The surface covered by this nanobody, on an oxidoreductase from Thioclava, consisted mostly of loops, with short stretches of helix and strand. It offered exposed backbone groups, small nonpolar patches and scattered charges. Every contact and outcome described here was derived from computed structures, and nothing was measured.

Target sequence: MTQIVSKDGFVADQFADLERLAPEDYRPGAALALGPTADPGALAEQLSSAPLVEITVGGFGDGREFSIGALLRRQGYRGHLRACGPLLVDQFRALIRCGFDDIALPDEMAERQPEAQWRAVPFETGYRARLLNA

Starting nanobody: QVQLVESGGGLVQAGGSLRLSCAASGSNLDPYQQGWYRQAPGKQRELVAAIFIDGRIVYADSVKGRFTLSRDNAKNTVYLQMNSLKPEDTAVYYCNVQSRRVYWGQGTQVTVSS

Predicted structure:
Amino acid sequence: MTQIVSKDGFVADQFADLERLAPEDYRPGAALALGPTADPGALAEQLSSAPLVEITVGGFGDGREFSIGALLRRQGYRGHLRACGPLLVDQFRALIRCGFDDIALPDEMAERQPEAQWRAVPFETGYRARLLNA
Amino acid sequence: QVQLVESGGGLVQAGGSLRLSCAASGSNLDPYQQGWYRQAPGKQRELVAAIFIDGRIVYADSVKGRFTLSRDNAKNTVYLQMNSLKPEDTAVYYCNVQSRRVYWGQGTQVTVSS
């Protein structure tokens, strides 16, 4: 089971009923499910109609989701961008700064870092939030 | 918050027509796409038709040639004209407004009897 975490805290998954499809099986309007080795440059057709892109992280310390997310935004993807997997609060904050809208956590990870911790840092873009937390 | 007001659903015989409408209102609406999804019992929600900010319209293959999506930009309202309806079109139809946040209407039932 998973928990959605946004800048507003734990929230319902507004895409819960939407099918998740990999690029090779993609149909317009479904959520696009990407692994950590995805090549955003090859996905223009799928991205043009995907309301949600979910990027599965490769594991702790793997930064591939950041690079994939940044490339999606530079290519003009304006839909909902989500990272999925065992993410920590600091990684969540970094993902938001890079243009992600929320994350999906396993329930175990969400329980270990209560909602107050996820909400403790105000949503801000860029440099000043890092200074205040350092 | 964004509010979506749907209308136009109901019961119709196969071969008939219905027109759905969805008016979007609320603060700071900046849609990337607007349109309609549908969900039949026991199935996942699927795209029916959507119009994007660039004016491109995408239809599900199952409805091409029968359904027509249009938008009144001044009123931020989308319309779905559904012609030649089939029993397999029976579903709850949901208005959708998508930006980086997604908004769904409450849904309107369309039932097509044979």

Residues are numbered sequentially along each chain, not by an antibody scheme. At the start, the binder's framework supplied much of the interface: Y37 lay against target L18 and G29, L47 against P28 and G29, and R45 formed a salt bridge with D17. Among the binding loops, CDR1 met target R78 and G79, CDR2 met S48 and S49, and CDR3 met Q14, F15 and P51. All edits were made in the binder, each mutant deriving from the best design so far.

The first mutant was V58→R + R101→Y. In CDR2, V58 had rested on target P28, while R101 in CDR3 had grazed target D8. The mutant ranked far lower and could not be placed reliably on the target. Putting a long, charged side chain at a nonpolar proline contact may have been costly, but the effects of the two edits could not be separated.

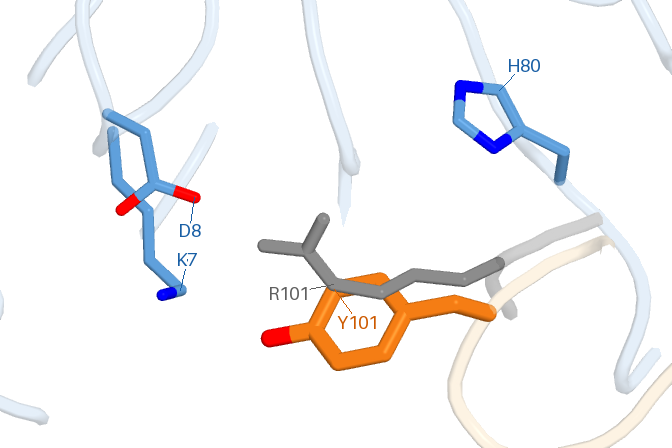
R101→Y is overlaid on the earlier pose near target K7, D8 and H80, with the old side chain gray, the new one orange and target residues blue. The close-ups each come from a single predicted structure, whose polar contacts are dashed; the text counts only contacts that most of the models share.

Y32→I + F52→Q replaced two aromatic residues, Y32 against target R78 and G79, and F52 against S48 and S49. Predicted binding was essentially unchanged, and the starting design was retained. I32 still reached R78, Q52 only brushed the serines, and binder R56 lost its hydrogen bond to the S48 backbone. Neither ring appeared indispensable at this stage.

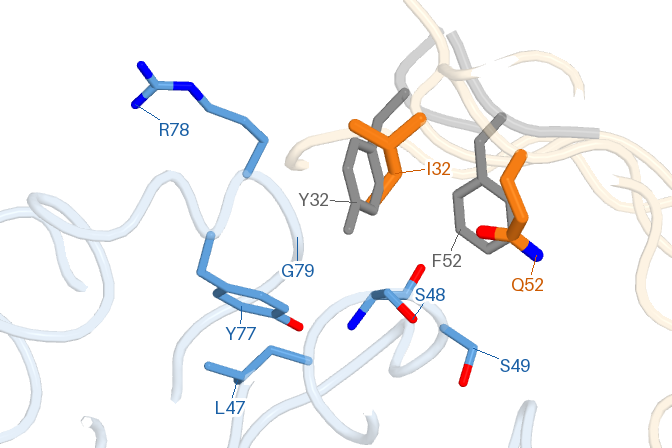
Y32→I + F52→Q is shown with target S48, S49, R78 and G79.

In R56→L + V102→A, the arginine had hydrogen-bonded to the side chain and backbone of target S48, and the valine had lain against target Q14 and F15. By the model, this mutant was much less likely to bind. No dependable complex emerged, perhaps because a leucine side chain cannot donate hydrogen bonds.

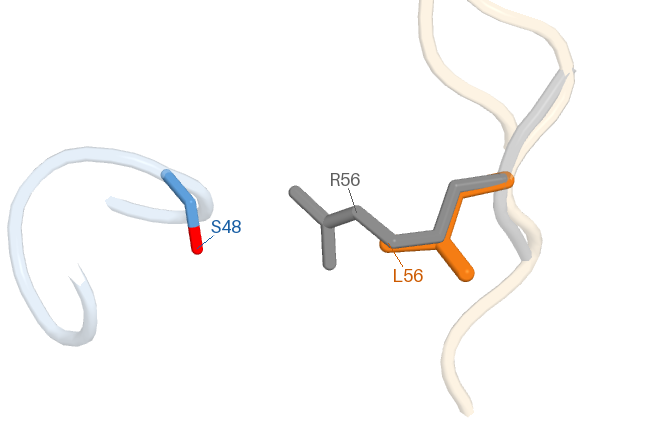
R56→L is overlaid on the earlier pose beside target S48.

Y32→F + F52→W exchanged the rings facing target R78 and G79 and the two serines for other aromatics. The ranking stayed about level, and neither edit was kept. Both new rings preserved the old contacts, and W52 added a hydrogen bond to the S48 backbone without evident benefit.

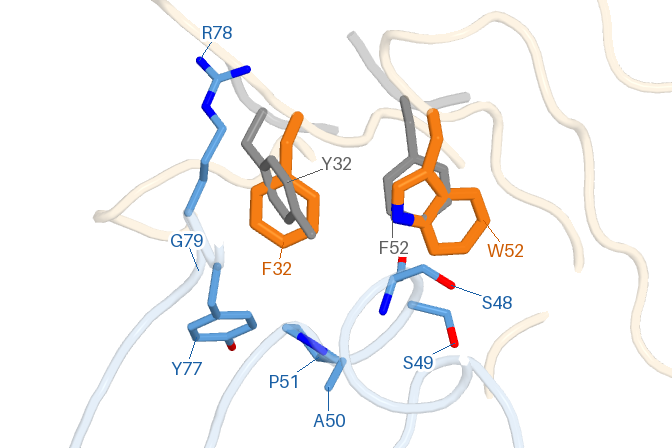
Y32→F + F52→W is shown with target S48, S49, R78 and G79.

N28→I altered a CDR1 residue that had no persistent contact with the target. Predicted binding improved, and this became the best design so far. I28 made no lasting contact either, and binder Q98 lost its hydrogen bond to the backbone of target P51, so the contacts did not explain the gain.

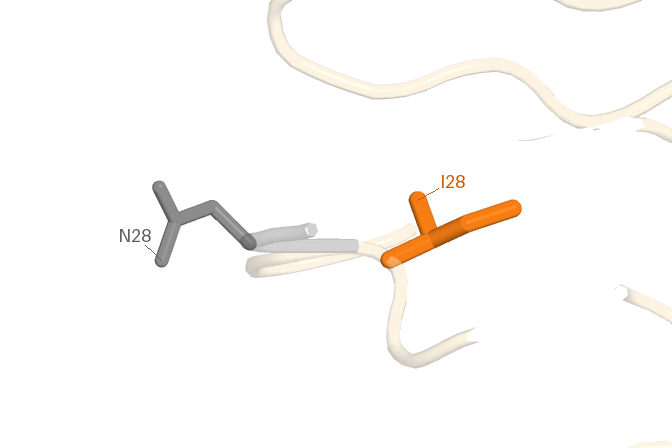
N28→I is shown with the old binder overlaid on the new pose and no target residue near enough to draw.

With I28 carried forward, Y32→Q + F52→Y was tried. Y32 now hydrogen-bonded to the backbone of target R78 besides touching R78 and G79, and F52 leaned on S49. The mutant ranked far lower, with no reliable placement. Flexible, polar glutamine may have been a poor substitute for the ring at 32, although the added hydroxyl at 52 could also have mattered.

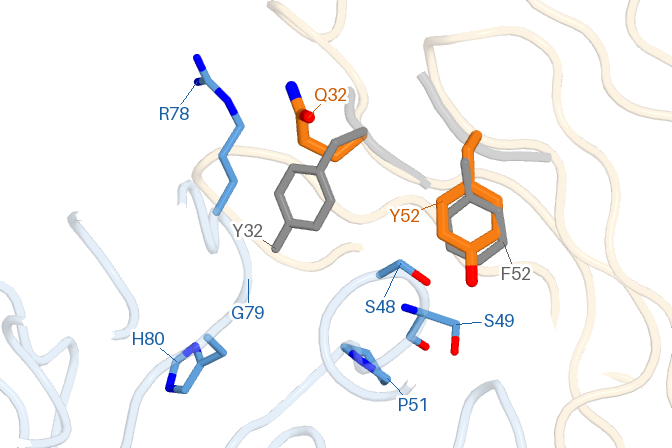
Y32→Q + F52→Y is overlaid on the earlier pose near target S48, S49, R78 and G79.

Q33→Y + V102→S changed a CDR1 glutamine that had skimmed target S49 and P51, and the valine that touched Q14 and F15 and hydrogen-bonded to Q14 through its backbone. The pair was computed to be strongly unfavorable. The binder's position became uncertain, possibly through crowding at 33, loss of nonpolar contact at 102, or both.

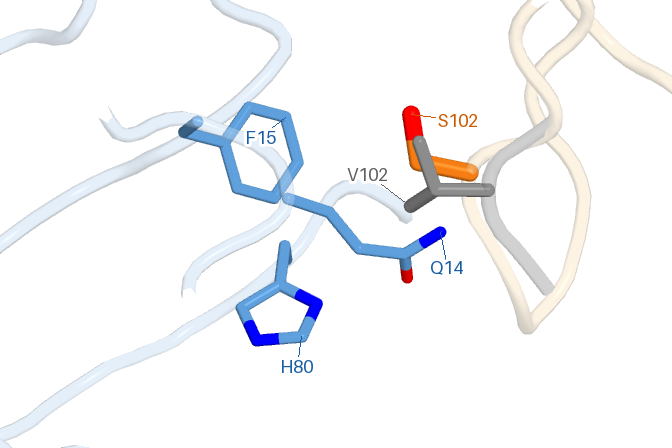
V102→S is overlaid on the earlier pose near target Q14, F15 and H80.

R56→L + V102→A was then repeated in the I28 background, where R56 bonded to the backbone of target S48 and V102 still met Q14 and F15. Predicted binding was again greatly reduced, and no convincing complex formed. Evidently I28 could not compensate for this pair.

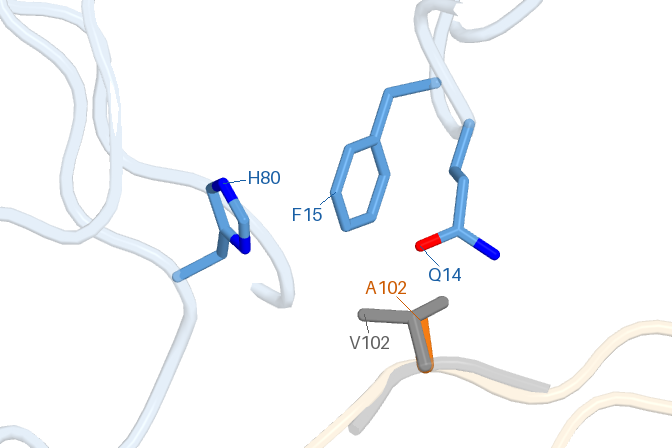
V102→A is overlaid on the earlier pose near target Q14, F15 and H80.

R56→K + Q98→R replaced the same partner of target S48, together with the CDR3 glutamine lying on target P51. The mutant ranked far lower and lacked a trustworthy pose. Lysine keeps arginine's charge but not its hydrogen-bonding geometry, and arginine may have fitted poorly beside P51. Either could have been responsible.

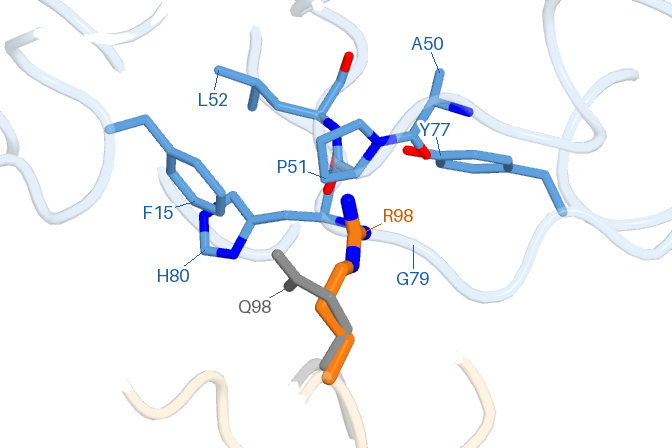
Q98→R is overlaid on the earlier pose near target F15, P51 and H80.

Y32→F + V102→A removed the hydroxyl from the ring on target R78 and G79 and shortened the side chain on Q14 and F15. The modelled interface improved, and both edits were kept. F32 now also touched S48, S49, A50, P51 and Y77, while A102 preserved the valine's contacts. Binder Q98 reached target F15 and regained its bond to the P51 backbone, although binder R100 came close to the similarly charged target R73. The less polar ring may have settled more fully against the surface, but neither edit was tested alone. The tolerance of A102 here pointed toward R56→L as the earlier liability.

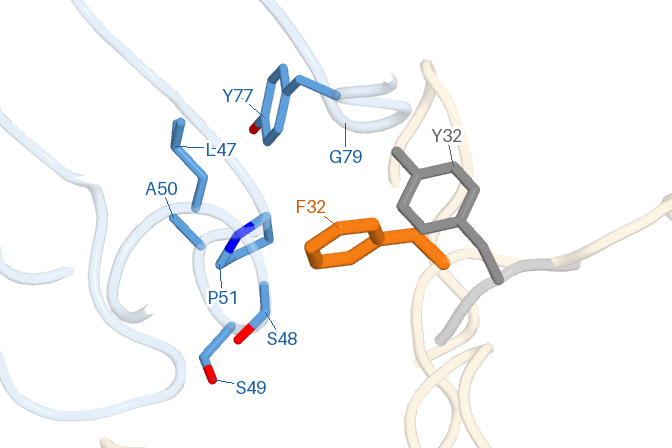
Y32→F is shown with target S48, S49, A50, P51, Y77 and G79.

I53→W + R56→K changed two CDR2 residues: I53 had just reached target R78, and R56 had hydrogen-bonded to S48 and S49. This mutant was less likely to bind, by the model. W53 lay against R78 and bonded to the S48 backbone, but K56 only grazed S48. The tryptophan's new contacts perhaps failed to repay the loss of the arginine's bonds.

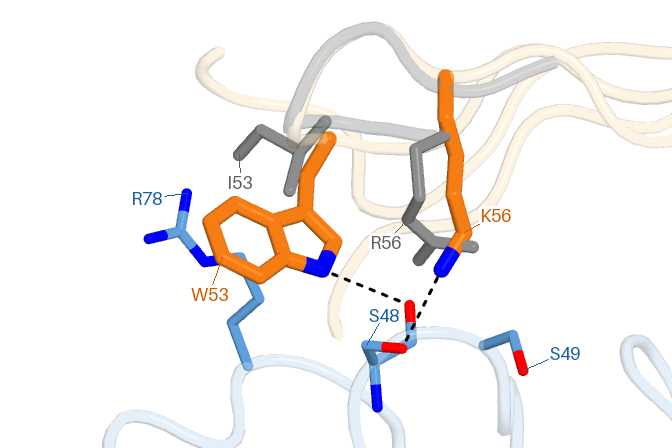
I53→W + R56→K is shown with target S48, S49 and R78.

A102→S added a hydroxyl to the small side chain against target Q14 and F15. Predicted binding was reduced. S102 kept its backbone hydrogen bond to Q14 and its contact with F15 but no longer packed against Q14, suggesting that this site preferred a nonpolar group.

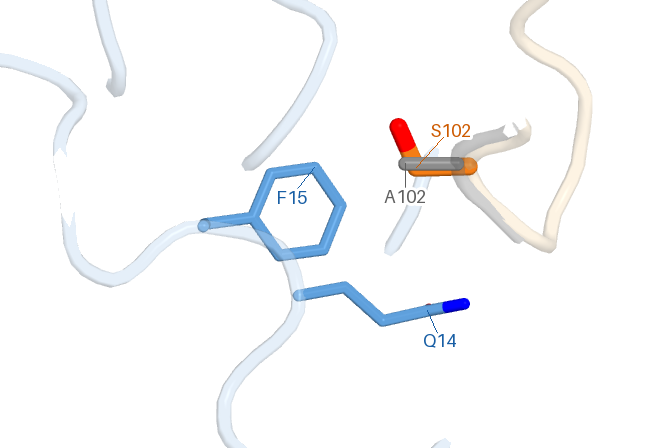
A102→S is shown with target Q14 and F15.

F32→T replaced the ring spanning target S48 to P51 and Y77 to G79. The modelled interface deteriorated. T32 touched only R78, probably because a short, branched side chain could not bridge the two segments.

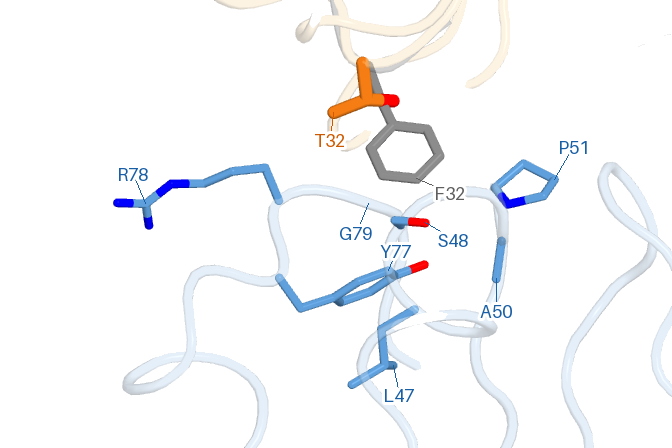
F32→T is shown with target S48, A50, P51, Y77, R78 and G79.

F32→L + R56→K altered that same bridging ring and the arginine bonded to target S48 and S49. The mutant ranked far lower, and its placement was unresolved. Both edits conserved general character, nonpolar or positive, so side-chain shape probably mattered at one or both sites.

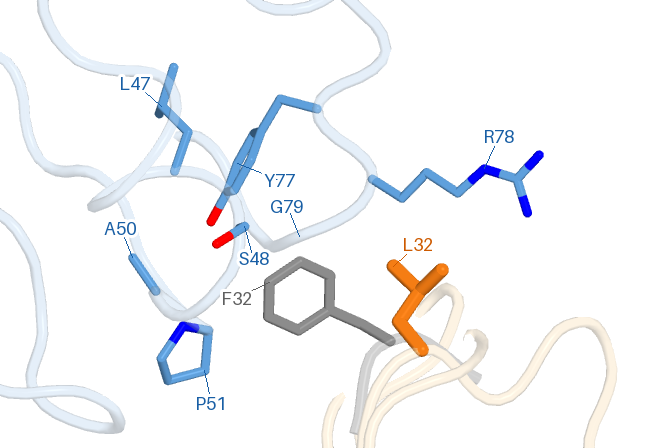
F32→L is overlaid on the earlier pose near target S48, P51, Y77 and R78.

A102→L enlarged the nonpolar side chain facing target Q14 and F15. The edit was computed to be unfavorable. L102 touched both residues but lost the backbone hydrogen bond to Q14, and binder Q98 lost contact with F15. The extra bulk may have pushed CDR3 away from the surface.

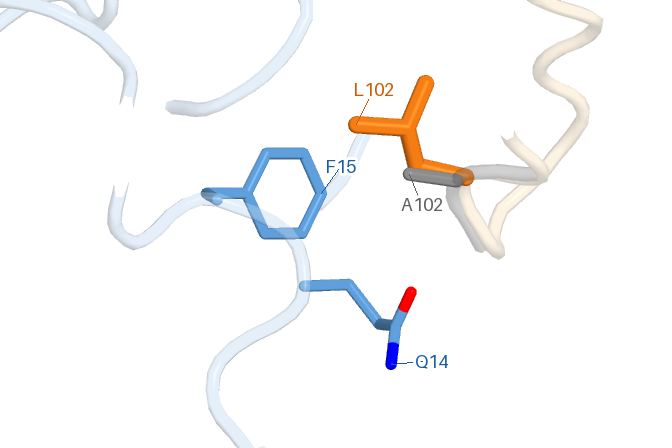
A102→L is shown with target Q14 and F15.

Q33→M + F52→R was likewise made on the design carrying I28, F32 and A102, in which Q33 touched target P51 and F52 touched S49. It ranked higher and became the best design so far. M33 lay against S49, while R52 formed a salt bridge with target E45 and both touched and hydrogen-bonded to S48. Binder F32 gave up S48, S49 and Y77. Pairing a positive charge with E45 was a plausible source of the gain, though the methionine's share was unknown.

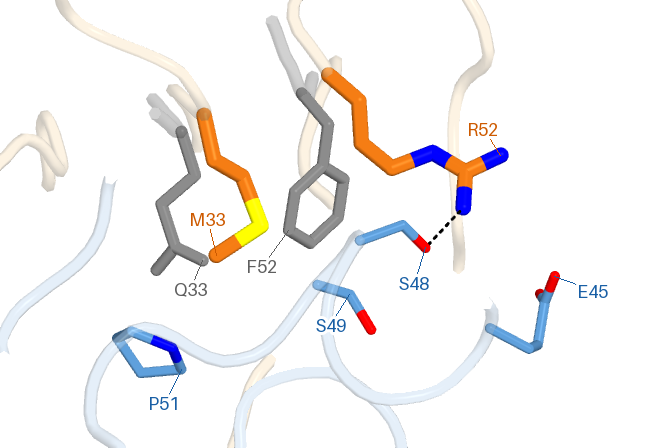
Q33→M + F52→R is shown with target E45, S48, S49 and P51.

S99→T + R101→P changed CDR3 residues with only glancing contacts, S99 with target R78, G79 and H80, and R101 with Q14 and H80. Predicted binding was about the same, and the edits were not adopted. T99 had no persistent contact, and P101 brushed Q14. Binder F32 and R100 gained contact with target Y77 and G79, respectively, but binder D30 lost a salt bridge to R78 and the R100 backbone lost a hydrogen bond to H80. These changes may have cancelled out.

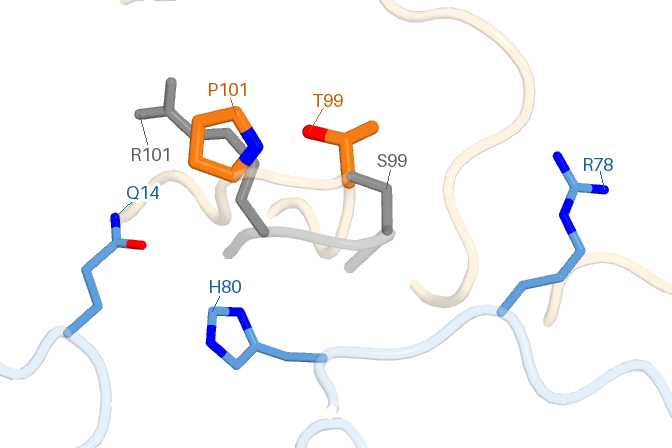
S99→T + R101→P is shown with target Q14, R78 and H80.

The best design overall therefore carried N28→I + Y32→F + Q33→M + F52→R + V102→A. It ranked far above the start, and its interface was predicted with confidence.

Final nanobody: QVQLVESGGGLVQAGGSLRLSCAASGSILDPFMQGWYRQAPGKQRELVAAIRIDGRIVYADSVKGRFTLSRDNAKNTVYLQMNSLKPEDTAVYYCNVQSRRAYWGQGTQVTVSS

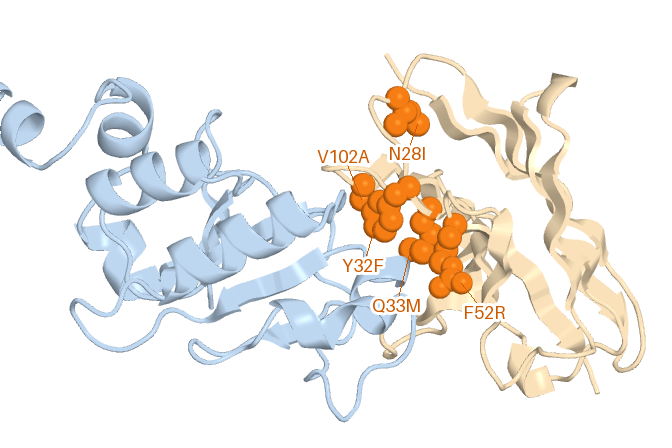
The whole final complex is shown with the target pale blue, the binder pale orange and side chains that differ from the start as orange spheres.

The predictions favored a binder that kept its framework against the target's loops: Y37, L47 and the nearby V58 around L18, P28 and G29, and R45 paired with D17. Binder Q98 lay on target F15 and P51, and salt bridges joined binder D30 to target R78 and binder R100 to target D101. Most of these positions were never edited, so their importance was inferred from contacts.

The clearest preferences, supported by single edits, were for phenylalanine over a small polar residue at 32, beside target A50, R78 and G79, and for small, nonpolar alanine at 102, against Q14 and F15. Isoleucine at 28 helped for no visible reason. Methionine at 33 and arginine at 52 were favored as a pair, meeting target S49, S48 and E45. The predictions argued against polarity or extra bulk at 102 and, less directly, against arginine at 58 or 98, beside the target's prolines. They also favored leaving R56 in place: every mutant that replaced it ranked lower, although it was never edited alone and was not among the final design's contacts.